# Side-chain swaps in a nanobody against a Methylobacterium carrier domain

The starting design was a 124-residue nanobody, modelled with both its binding loops and part of its framework against a carrier domain-containing protein from Methylobacterium.

The target: MASAQEIRSILARHGTLARTIDRISDDDCLFDNGLDSFGAVQVMMDLEDHFEIQFPEHLLSREVFSTVRNIQRFVSAQVLRAAA

The starting nanobody: DVQLVESGGGLVQPGGSLRLSCAASGFTLSSYVLGWFRQAPGKEREFIGAISWRTGKAYYAVSEKGRFTISRDNSKNTLYLQMNSLRPEDTAVYYCAAAGNPGNFSSWGNIKYWGQGTLVTVSS

Every structure and outcome here came from prediction, and no affinity was measured. Numbering is sequential along each chain and follows no antibody scheme.

The nanobody sat along a target helix. Its framework Phe37 and Phe47, with Ile111 of CDR3, gathered around target Phe38. Binder Trp108 lay against target Gln42, binder Val33 against target Met45, and the CDR2 residues Lys57 and Tyr59 met target Glu48. Each mutant was made from, and compared with, the best design so far, which I'll call the reference.

1. We begin with Ser52→Arg in CDR2, where the serine had no lasting contact with the target. The predicted effect on binding was favorable, and this mutant became the reference. The arginine formed salt bridges with target Glu48 and Asp49, lay against Met45 and hydrogen-bonded to its backbone. A long, positive side chain probably reached an acidic patch that serine could not.

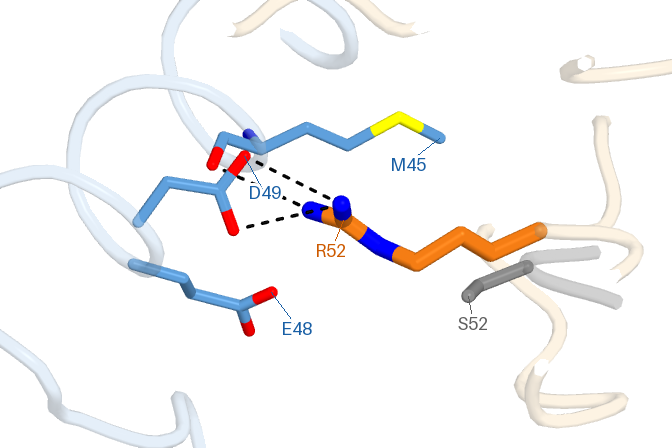
Ser52→Arg, with the old side chain in gray, the new one in orange, and target Met45, Glu48 and Asp49 in blue. Dashes in these pictures mark polar contacts in a single prediction; the description keeps to bonds found in a majority of the models.

2. Tyr59→Pro replaced a CDR2 ring that rested on target Val41, Met44, Met45 and Glu48 and hydrogen-bonded to that glutamate. Judged against the reference, the effect was a large reduction in predicted binding. The mutant could not be placed on the target with confidence, so there were no new contacts to read. Proline lacks the aromatic ring and hydroxyl, and may also have distorted the strand.

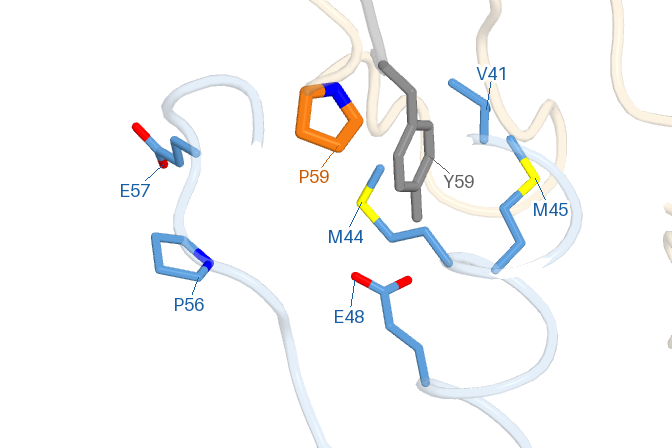
Tyr59→Pro, laid onto the earlier design's pose, near target Val41, Met44, Met45 and Glu48.

3. Phe105→Tyr added a hydroxyl to a CDR3 ring that had no regular partner on the target. The modelled interaction benefited, and the swap was carried forward. The tyrosine leaned on target Arg13, while binder Trp108 lost a contact with target Phe38. Perhaps a polar tip suited that charged neighborhood better than a bare ring.

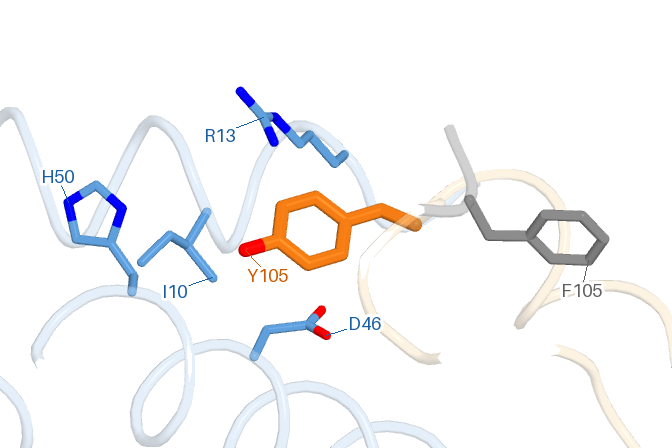
Phe105→Tyr with target Ile10, Arg13, Asp46 and His50.

4. Lys57→Arg changed a CDR2 residue that paired with target Glu48 and hydrogen-bonded to Gln54 and the Phe55 backbone. Here predicted binding held, and the reference kept its lysine. Arginine preserved the salt bridge and backbone bond but not the bond to Gln54, suggesting that either long, positive side chain could do the main job.

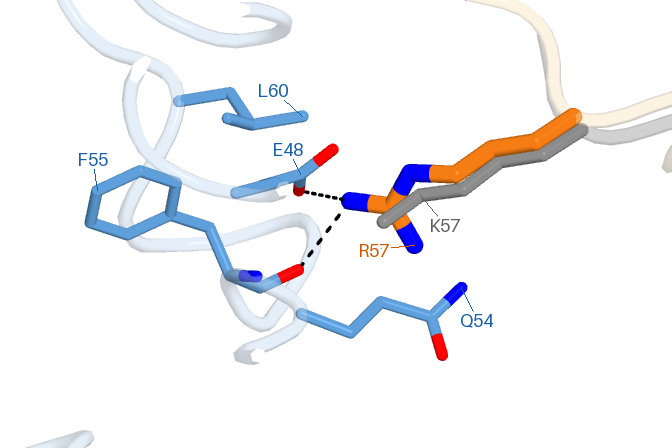
Lys57→Arg with target Glu48, Gln54, Phe55 and Leu60.

5. Arg52→Val put a short, branched side chain where arginine had engaged target Met45, Glu48 and Asp49. Introduced into the binder, it compromised the expected affinity. Valine found no stable contact and the pose moved; binder Trp108 gained target Phe38, but contacts with target Ser37 and Gln54 went. Like serine, valine presumably lacked the reach and charge for the acidic patch.

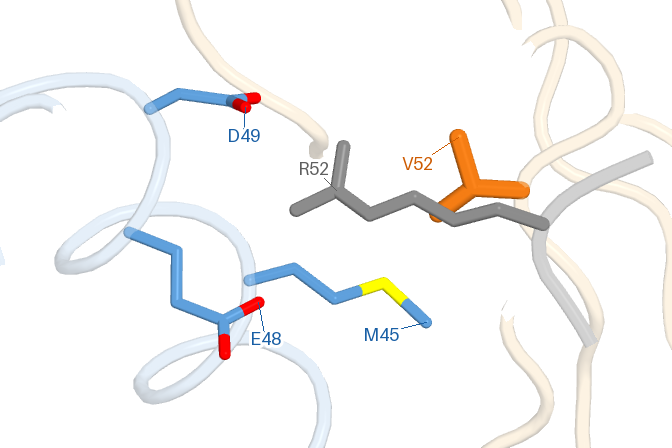
Arg52→Val with target Met45, Glu48 and Asp49.

6. Trp108→Glu exchanged the CDR3 ring on target Gln42 for an acid. This left predicted binding about as it was, and the reference stood. In a shifted pose, the glutamate only grazed target Phe38, and binder Arg52 lost its bridge to target Glu48. New contacts may have compensated, including hydrogen bonds from binder Ser107 and Asn110 to target Asp36 and Gln42, respectively.

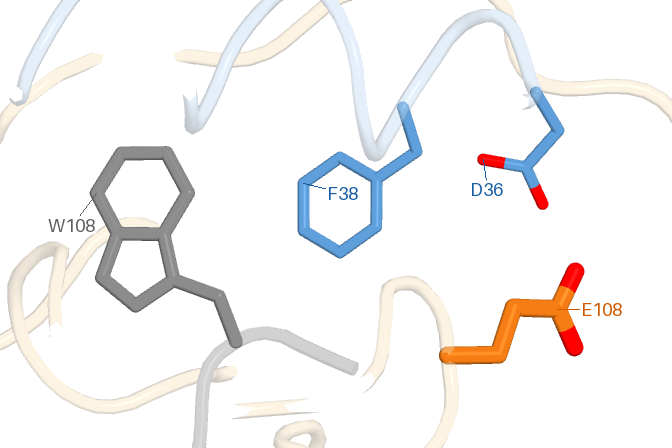
Trp108→Glu near target Asp36 and Phe38, with the old binder laid onto the new pose.

7. Tyr59→Gln put a flexible amide in place of the ring spanning target Val41, Met44, Met45 and Glu48. The computed effect on binding was detrimental. The pose shifted, glutamine kept only the two methionines, and binder Lys57 lost its bond to target Gln54. Reduced nonpolar coverage and the missing hydrogen bond to Glu48 were the likely costs.

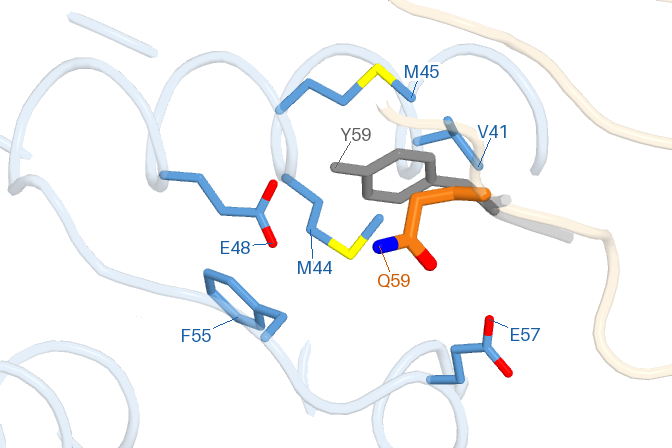
Tyr59→Gln with target Val41, Met44, Met45 and Glu48.

8. Tyr59→Trp offered a larger ring to that same patch. Against the reference, the result was a reduction in predicted binding. Tryptophan covered target Val41, Met44, Met45 and Leu60 in an altered pose, but no longer engaged Glu48. Binder Lys57 also traded target Gln54 for Glu57. Apparently, nonpolar bulk could not replace tyrosine's fit and well-placed hydroxyl.

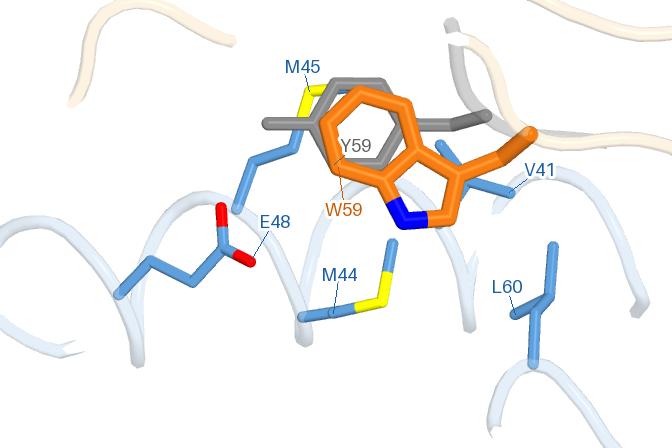
Tyr59→Trp with target Val41, Met44, Met45, Glu48 and Leu60.

9. Trp108→Gln replaced the ring on target Gln42 with a neutral amide. The predicted interaction was essentially unaffected, and the swap was not kept. Glutamine had no consistent partner; binder Val62 picked up target Leu60, and binder Arg52 lost its bridge to target Glu48. The tryptophan's contact seemed to be dispensable.

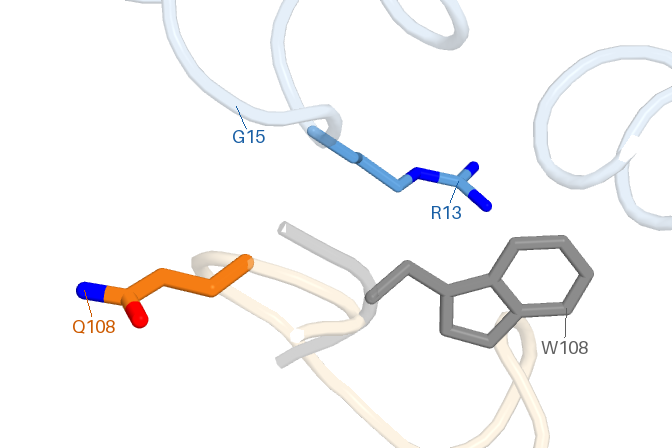
Trp108→Gln near target Arg13 and Gly15, with the old binder laid onto the new pose.

10. Trp108→Ile substituted a branched hydrocarbon for the same ring. Modelled binding held, and the reference was unchanged. The pose shifted, with the isoleucine's backbone hydrogen-bonding to target Asp36 and binder Tyr105 taking over target Gln42, while binder Arg52 again released target Glu48. The loop appeared able to rearrange around quite different side chains.

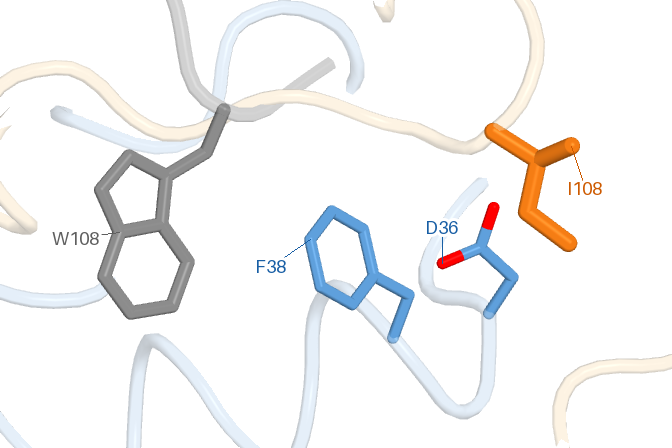
Trp108→Ile near target Asp36 and Phe38, with the old binder laid onto the new pose.

11. Tyr59→His brought a smaller ring to the tyrosine's site on target Val41, Met44, Met45 and Glu48. It gave a lower expected affinity. Histidine kept the three nonpolar partners but lost Glu48, and binder Trp108 left target Gln42, although contacts with target Glu57 and Leu60 appeared elsewhere. As with glutamine and tryptophan, the missing bond to Glu48 was a plausible cause.

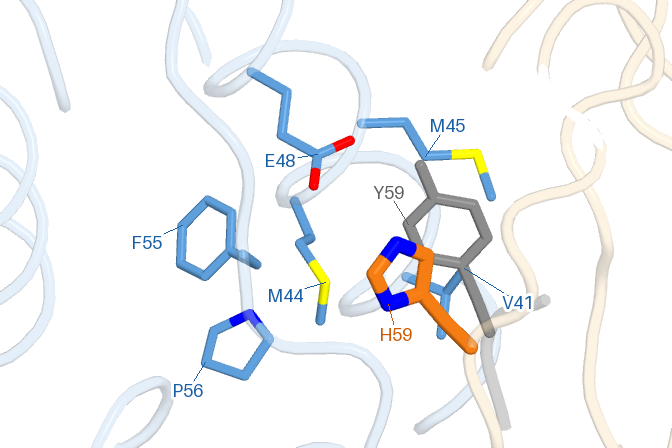
Tyr59→His with target Val41, Met44, Met45 and Glu48.

12. Tyr105→Phe and Ile111→Phe came together in CDR3, where the old residues touched target Arg13 and Phe38, respectively. The pair left predicted binding much as it was and was not adopted. In a shifted pose, binder Phe105 met target Gln42 and binder Phe111 stayed on target Phe38. Since tyrosine had earlier beaten phenylalanine at 105, the swaps may have offset each other, but this mutant could not separate them.

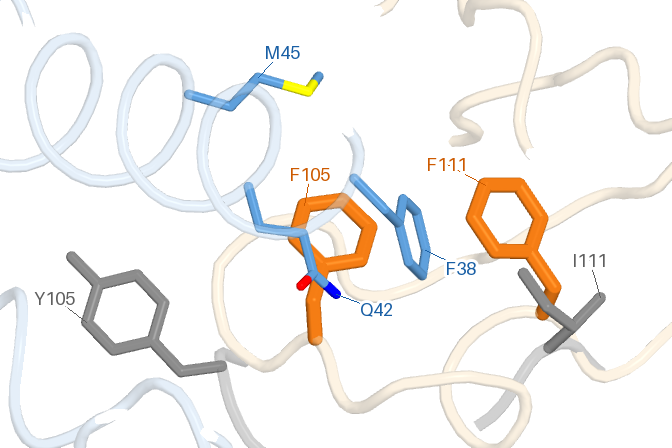
Tyr105→Phe and Ile111→Phe near target Phe38, Gln42 and Met45, with the old binder laid onto the new pose.

13. Ala99→Trp and Trp108→Tyr were also paired in CDR3; the alanine had no persistent contact, and the old tryptophan lay on target Gln42. The predicted effect on binding was strongly favorable, and both entered the reference. As the pose adjusted, binder Trp99 settled against target Phe38 and Gln42, hydrogen-bonding to the latter, and binder Tyr108 joined it on Phe38. Binder Tyr59 slipped off target Met44. Fuller enclosure of Phe38 could explain the gain, though the credit belonged to the pair.

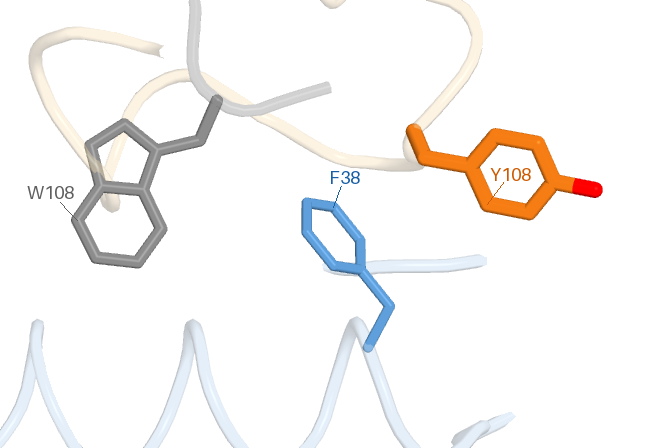
Trp108→Tyr near target Phe38, with the old binder laid onto the new pose.

14. Arg52→Ser and Trp99→Val shortened two side chains, the first on target Met45, Glu48 and Asp49, the second on Phe38 and Gln42. Judged against the new reference, predicted binding fell sharply. The pose moved, serine merely brushed Met45, and valine retained only Phe38. Losing salt bridges, hydrogen bonds and ring surface together probably explained the drop, with each swap's share unknown.

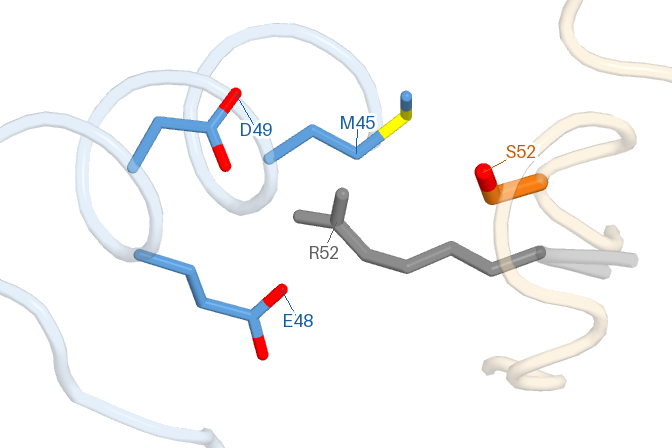
Arg52→Ser with target Met45, Glu48 and Asp49.

15. Ser107→Tyr enlarged a CDR3 residue that only skimmed target Phe38. The computed interaction was largely unaffected, so serine stayed. Tyrosine made the same marginal contact, suggesting that its extra bulk lay mostly outside the interface.

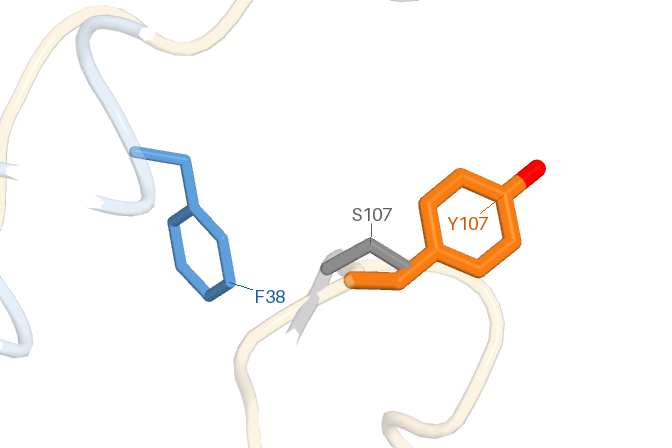
Ser107→Tyr with target Phe38.

16. Val33→Tyr enlarged the CDR1 residue resting on target Met45. Here predicted binding worsened, and valine was retained. Tyrosine still touched Met45, but binder Arg52 no longer lay against that methionine. The ring may have crowded a spot that valine and arginine had shared comfortably.

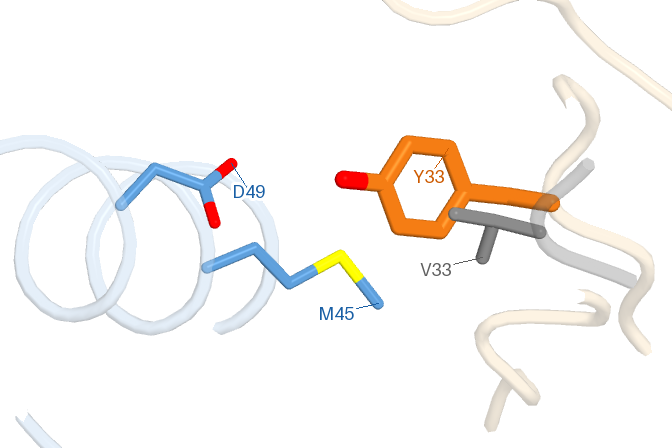
Val33→Tyr with target Met45 and Asp49.

17. Ser107→Thr added a methyl group to the serine at the fringe of target Phe38. The expected affinity was conserved, and the reference stood. Threonine lightly touched target Thr16 and Phe38, and binder Ser106 gained a hydrogen bond to the backbone of target Gly15. These peripheral contacts apparently added little.

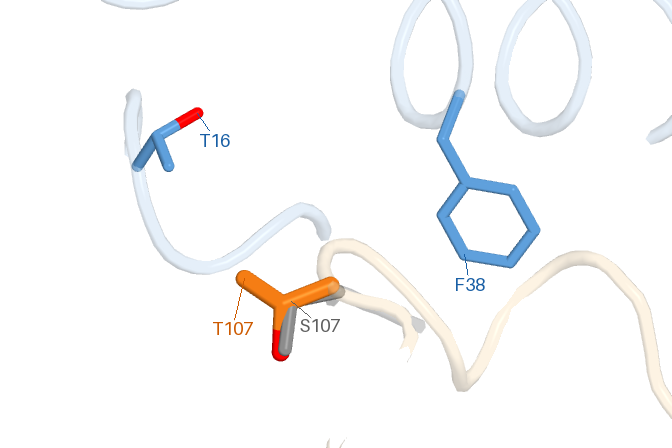
Ser107→Thr with target Thr16 and Phe38.

The best design overall was mutant 13, carrying Ser52→Arg, Ala99→Trp, Phe105→Tyr and Trp108→Tyr. Its predicted binding was far better than the starting design's, and its interface was modelled with moderate confidence.

Its sequence: DVQLVESGGGLVQPGGSLRLSCAASGFTLSSYVLGWFRQAPGKEREFIGAIRWRTGKAYYAVSEKGRFTISRDNSKNTLYLQMNSLRPEDTAVYYCAAWGNPGNYSSYGNIKYWGQGTLVTVSS

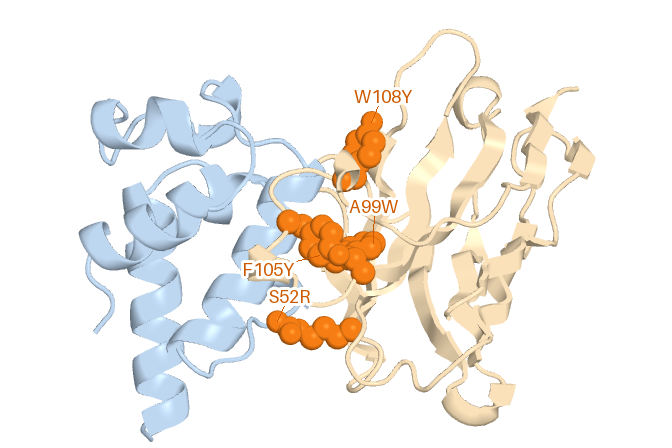
The whole final complex, with the target in pale blue, the binder in pale orange and the side chains that differ from the start as orange spheres.

So what did this target want from a binder? At its acidic patch, Glu48 and Asp49, the predictions favored long, positive side chains: arginine at binder position 52, and lysine or arginine at 57. At binder position 59 they favored tyrosine over every alternative tried, probably because it both covered target Val41 and Met45 and hydrogen-bonded to Glu48. A compact valine at binder position 33 shared Met45 with the arginine.

Around target Phe38, they favored a largely aromatic enclosure, built from binder Phe37, Phe47, Trp99, Tyr105, Tyr108 and Ile111, with Trp99 and Tyr108 supported as a pair. Beside it, target Gln42 took hydrogen bonds from binder Trp99 and the backbone of binder Pro102. Binder position 107 was tolerant, as was 108 before Trp99 arrived.

The predictions argued against short, uncharged residues at binder position 52, a bulky ring at 33, shrinking 52 and 99 together, and replacing Tyr59, above all with proline.